Researcher: A lone tyrosine stands on a helix at this site, in a surface that also offers histidines, a methionine and a glutamine. It belongs to a DUF4287 domain-containing protein from Actinomycetes, and the binder is an 86-residue minibinder.

The target sequence is MPASAQSYLTTIETRTGRTPRQLLDDLDAAGLGGPDTKAGEIVAWLKSEHGLGHGHAMTMAQVSRHRESVDIRNEGTTPPPPGSIGRLWLDGKDTDPGNQ

The starting design is SNPKDMSYEELANLIMRIRRELTKKNGDGKLTKKQKKTMKKIIRKILKAAFPKLSDAKLDDFAEQMVLSDNYDDIVVMVFFLQILQ

Folding the sequences together gives this model.
Amino acid sequence: MPASAQSYLTTIETRTGRTPRQLLDDLDAAGLGGPDTKAGEIVAWLKSEHGLGHGHAMTMAQVSRHRESVDIRNEGTTPPPPGSIGRLWLDGKDTDPGNQ
Amino acid sequence: SNPKDMSYEELANLIMRIRRELTKKNGDGKLTKKQKKTMKKIIRKILKAAFPKLSDAKLDDFAEQMVLSDNYDDIVVMVFFLQILQ
Repeated sequence: MPASAQSYLTTIETRTGRTPRQLLDDLDAAGLGGPDTKAGEIVAWLKSEHGLGHGHAMTMAQVSRHRESVDIRNEGTTPPPPGSIGRLWLDGKDTDPGNQ
Repeated sequence: SNPKDMSYEELANLIMRIRRELTKKNGDGKLTKKQKKTMKKIIRKILKAAFPKLSDAKLDDFAEQMVLSDNYDDIVVMVFFLQILQ
């Protein structure tokens, strides 16, 4: 079974104690929050600061680099392409409408 | 199969198979500099076919990241993100 990006975000939150949104704020404060920041820099920071494994750090790095496109708060009116798995909830597992 | 008809899991498996084929004669299992260029070109063509609406800049960026990755989990997450971004 492939883990979904959303389930990776749940694990990231469990391991760090911070929501993906909070981690985005942390990356911004560290100067790493821009869309042009290399994924490897973000991965290294997440491993160093939060002890994340590589796959989870890479997932969070892609969320950061593509945040406007992947954030469900920014869902537009254009239908997703066929086979798309949608956008991501970034505000924590305890507030995720899909967990209700 | 045509890349645009592949699931993200099938695309990830294809990319891992290509990496395995390029490195099967390398004693350390790592891509050489020449093989990295070859793999990037192959991945770039696959991603263009699978995600024709994405900009060349995004396709190049993800192809480079996939060349640098050596495991299925990283590749499949990147292909997932490409589907979202298209």

How do they meet?

Modeller: All the structures and outcomes here come from a computer model's assessment of the interface, with nothing measured. The binder's fourth helix supplies most of the nonpolar contact, including V77 against that tyrosine, the target's Y8. Its third helix reaches the target's Q62, R65 and H66.

Researcher: What do M78L and F81Y, both in the fourth helix, do in round one?

Modeller: They give a poorer predicted binder. In the parent sequence, M78 only grazes the target's Q62, while F81 nestles against Q62, V63, V70 and L88. The variant cannot be placed reliably. A hydroxyl may be unwelcome among those largely nonpolar neighbours, but either mutation could be responsible.

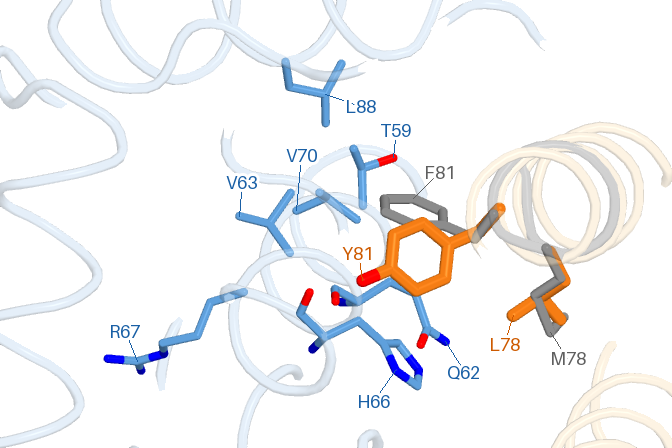
F81Y and M78L overlaid on the earlier pose near target Q62, V63, V70 and L88, with old side chains gray, new ones orange and target residues blue. Throughout, dashed lines are the polar contacts of just the one model drawn; some don't hold up in repeat predictions, and the text doesn't count them.

Researcher: And E9N in the first helix, together with M78K?

Modeller: This too is a poorer predicted binder, with no dependable pose. The binder's E9 originally rests on the target's P2. Asparagine shortens it and removes its charge, while lysine puts a charge at the edge of the interface at 78. Their effects cannot be separated.

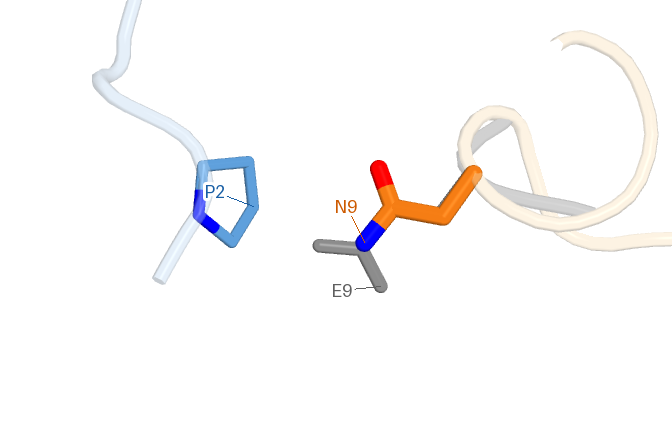
E9N beside target P2, with the variant laid onto the earlier pose.

Researcher: Round three pairs D61E, in the third helix, with D74N, in the fourth.

Modeller: The result is a poorer predicted binder. The parent's D61 forms a salt bridge with the target's R65, and D74 hydrogen-bonds to the target's H54. One mutation lengthens an acid and the other neutralises one, but the pose is too uncertain to show whether either contact survives.

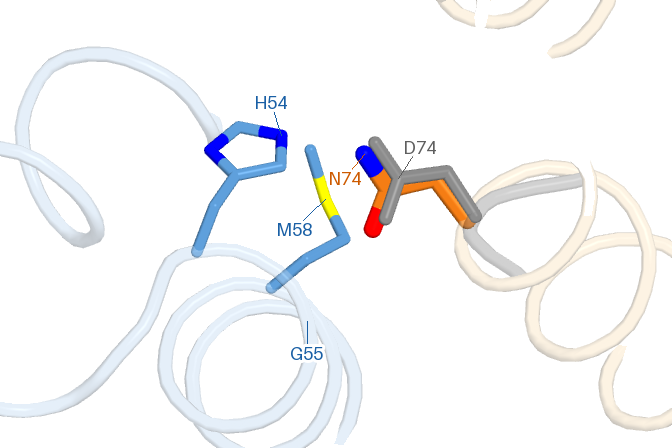
D74N superimposed on the earlier pose, near target H54, G55 and M58.

Researcher: What about D74S alone?

Modeller: It is about as good a predicted binder as the parent sequence, which stays. Serine is shorter and uncharged, and its placement is unclear. I infer that the aspartate's hydrogen bond to the target's H54 is not decisive in this design.

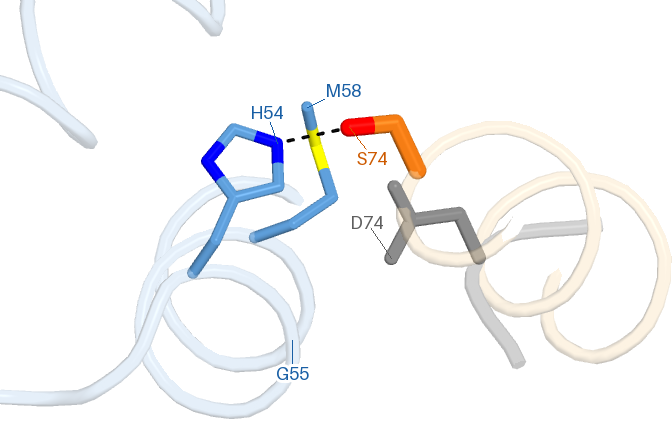
D74S with target H54, G55 and M58.

Researcher: Next come P3L, in a loop, and V77P, in the fourth helix.

Modeller: That makes a poorer predicted binder, without a settled pose. The binder's P3 has no consistent contact, whereas V77 lies against the target's Y8 and T59. Proline lacks the backbone hydrogen that holds a helix together, so V77P is the likelier cause, though it is not isolated.

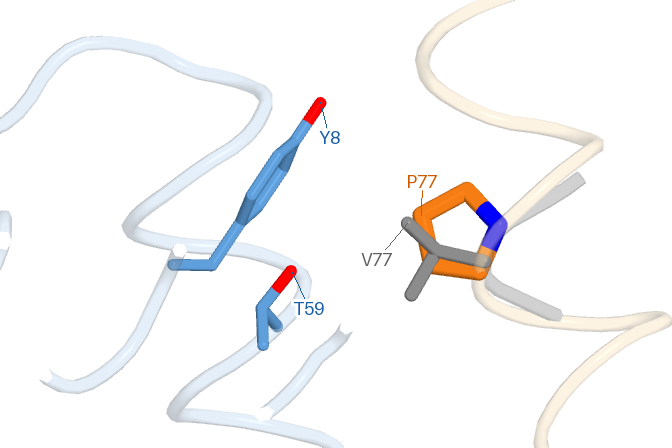
V77P laid onto the earlier pose beside target Y8 and T59.

Researcher: How does F81A fare?

Modeller: On its own, it yields a poorer predicted binder. Alanine's methyl group cannot span the surface that the ring covers, from the target's Q62 and V63 to V70 and L88, and no convincing pose emerges. This suggests that the phenylalanine is an anchor.

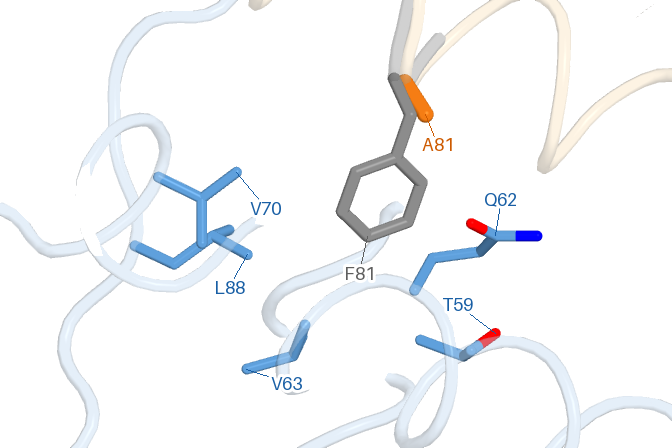
F81A overlaid on the earlier pose among target T59, Q62, V63, V70 and L88.

Researcher: Round seven brings D61Y and D74H.

Modeller: Again we have a poorer predicted binder. Rings replace the acids that meet the target's R65 and H54, and tyrosine cannot form a salt bridge. Lost charge or added bulk could matter, but the new contacts are unresolved.

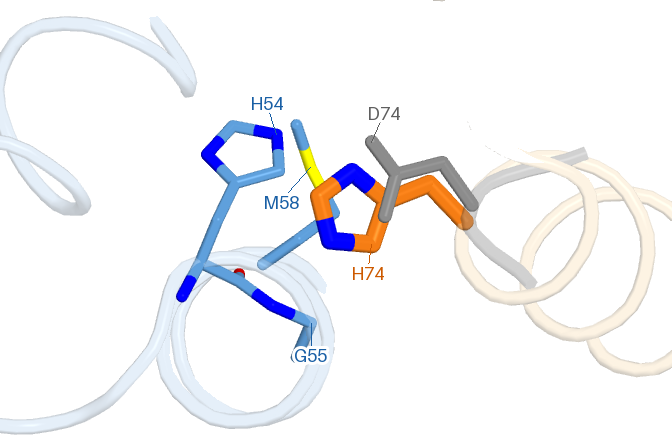
D74H placed on the earlier pose near target H54, G55 and M58.

Researcher: And D74Q with F81H?

Modeller: The pair produces a poorer predicted binder with an uncertain pose. Glutamine changes the reach and charge of the residue facing the target's H54. Histidine keeps a ring at 81, but a smaller, more polar one, which may suit the target's valines and leucine less well.

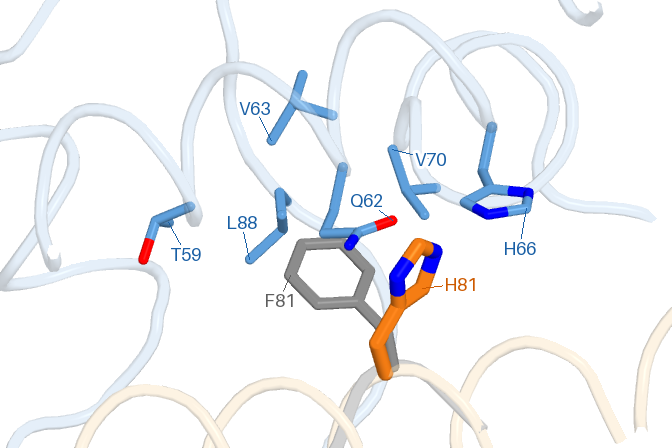
F81H laid onto the earlier pose near target Q62, V63, V70 and L88.

Researcher: What happens with Q65H in the third helix and F80W in the fourth?

Modeller: Together they make a far better predicted binder, which becomes the parent sequence. F80 rests on the target's A5, whereas the broader W80 also reaches M1, P2 and L88, plausibly burying more nonpolar surface. At binder position 65, a hydrogen bond to the target's Q62 gives way to packing against H54 and M58.

The pose shifts as well. The binder's Y8 gains a hydrogen bond to the target's M1 backbone, and F62 exchanges the target's H66 for M58. The D61 salt bridge and D74's bond to H54 disappear, and the binder's K58 approaches the like-charged target R65. This round alone cannot divide the credit between the mutations.

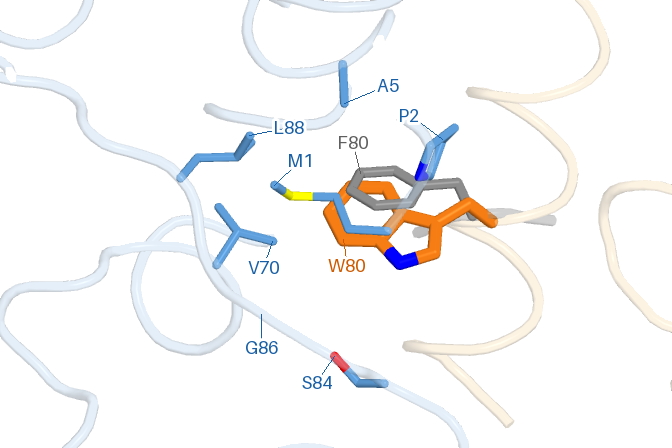
F80W with target M1, P2, A5, V70 and L88.

Researcher: Suppose W80F restores the phenylalanine, leaving H65 in place.

Modeller: Then it is a far poorer predicted binder. The pose changes, and the smaller ring lands on the target's G55, away from tryptophan's partners M1, P2, A5 and L88. This isolates W80 as important in this parent, probably because its larger ring holds the binder in register.

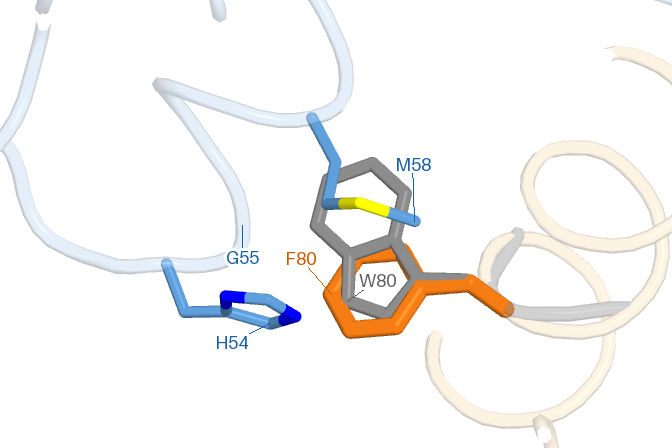
W80F near target H54, G55 and M58, with the old binder laid onto the new pose.

Researcher: Round eleven combines D61Y and F81Y.

Modeller: A far poorer predicted binder results, with no reliable placement. The parent's D61 now only brushes the target's A39, while F81 presses on Q62 and V63. The added hydroxyl at 81 is again a suspect, although the bulkier residue at 61 may contribute.

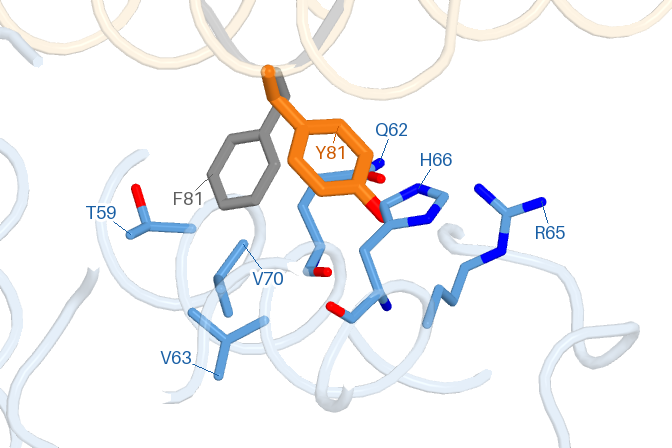
F81Y overlaid on the earlier pose near target T59, Q62, V63 and V70.

Researcher: What of F62L, in the third helix, with D74Q?

Modeller: That variant is a far poorer predicted binder. The parent's F62 covers the target's M58 and Q62, and D74 now sits against the target's Y8, making backbone and side-chain hydrogen bonds. Leucine offers less flat surface and glutamine may overshoot, but without a trustworthy pose both explanations are tentative.

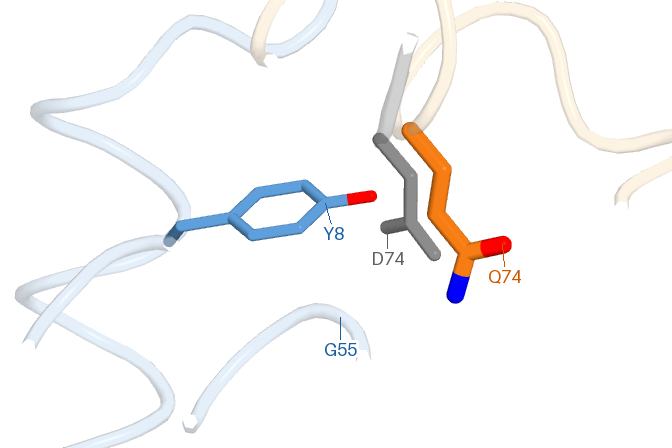
D74Q with target Y8 and G55.

Researcher: And M78N by itself?

Modeller: It is a poorer predicted binder. The binder's methionine packs against the target's M58, which the shorter, polar asparagine hardly reaches. The binder's Q83 and I84 pick up contact with the target's I85, but apparently not enough to replace that nonpolar fit.

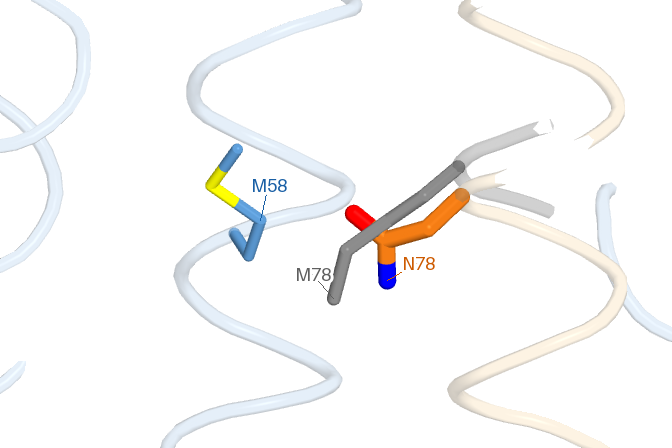
M78N beside target M58.

Researcher: Round fourteen has M39Y in the second helix and S69L in a loop.

Modeller: These give a far better predicted binder, and both enter the parent sequence. Neither residue at 39 keeps a steady target contact. S69 skims the target's H54, and L69 only lightly touches H54 and G55, so the direct contacts explain little.

The pose shifts, however. The binder's D61 regains its salt bridge to the target's R65, F62 returns to H66, and H65 meets A39, while the binder's Y8 leaves the target's M1 and P2. The benefit may come from this reseating, and neither mutation can claim it alone.

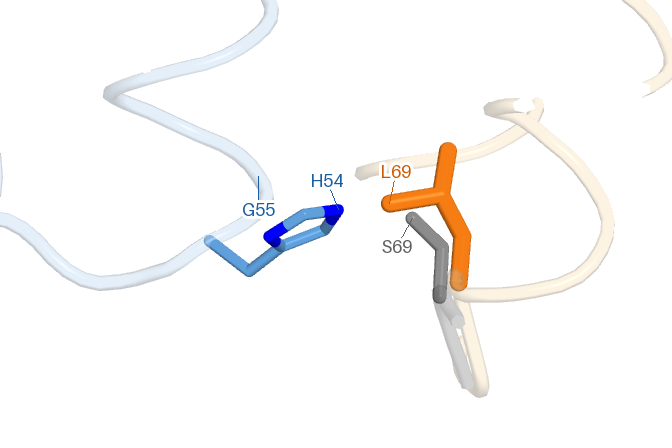
S69L with target H54 and G55.

Researcher: How about K58H, in the third helix, with F81Y?

Modeller: The outcome is a far poorer predicted binder with no clear pose. The parent's K58 hydrogen-bonds to the target's H66, which a shorter histidine may not reach, and F81 lies on Q62, V63 and V70. Every variant with tyrosine at 81 has fared poorly, though always alongside another mutation.

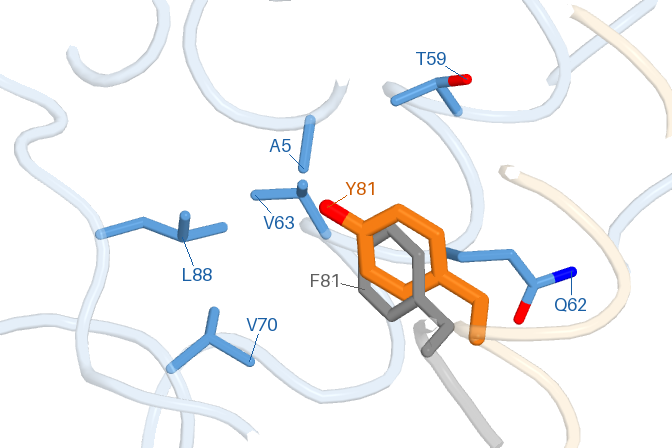
F81Y with target A5, Q62, V63, V70 and L88.

Researcher: What does H65D do?

Modeller: It makes a better predicted binder and is carried forward. Histidine lies against the target's A39 and M58; aspartate keeps the M58 contact and adds a hydrogen bond to Q62. The binder's D61 gains a salt bridge with the target's K38, and F81 picks up T59 as M78 loses it. A short acid may suit this spot because it accepts hydrogen bonds and the target's K38 and R65 are positively charged.

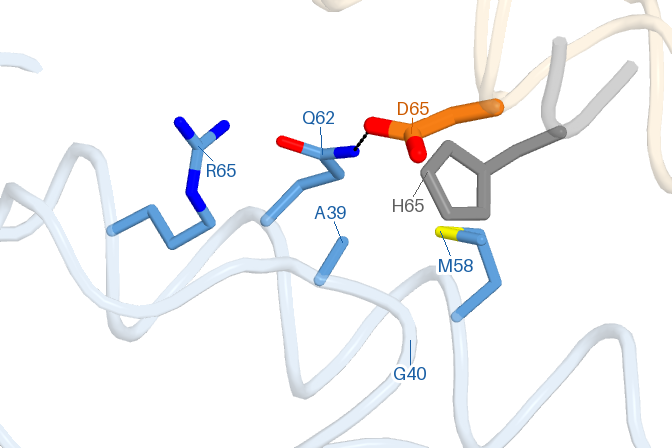
H65D with target A39, M58, Q62 and R65.

Researcher: Which design comes out best overall?

Modeller: That last one, carrying M39Y, Q65D, S69L and F80W relative to the start. It is a far better predicted binder than the starting design, and its interface is modelled with confidence.

Its sequence is SNPKDMSYEELANLIMRIRRELTKKNGDGKLTKKQKKTYKKIIRKILKAAFPKLSDAKLDDFAEDMVLLDNYDDIVVMVWFLQILQ

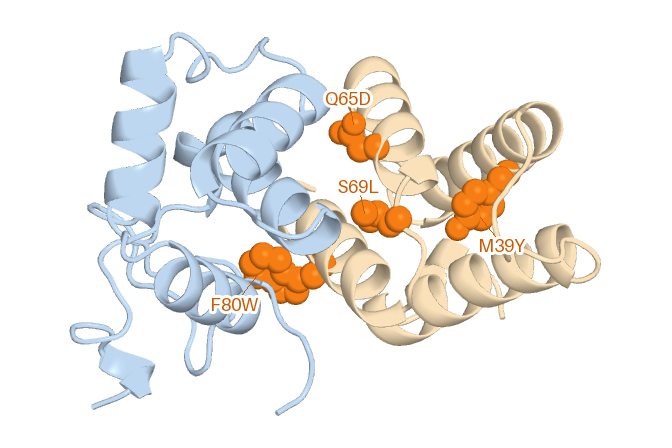
The whole final complex, with the target pale blue, the binder pale orange and side chains that differ from the start as orange spheres.

Researcher: So what does this target want from a binder?

Modeller: The predictions favor a nonpolar face on the binder's fourth helix. Tryptophan at 80 covers the target's A5, I85 and L88, and phenylalanine at 81 spans T59, Q62, V63, V70 and L88. Methionine at 78 meets the target's M58 and Q62. Single mutations support each of those choices. Alongside them, the binder's V77 and D74 engage the target's Y8.

On the third helix, the predictions favor aspartate at 65, hydrogen-bonding to the target's Q62. The binder's D61 pairs with the target's K38 and R65, and F62 lies on Q62 and H66, though neither is tested alone. Y39 and L69 are supported only as a pair, with L69 ending up against the target's M58.

The predictions argue against shrinking the rings at binder positions 80 and 81 or putting a short polar residue at 78. With less certainty, they also discourage polar rings at 81 and proline within the fourth helix.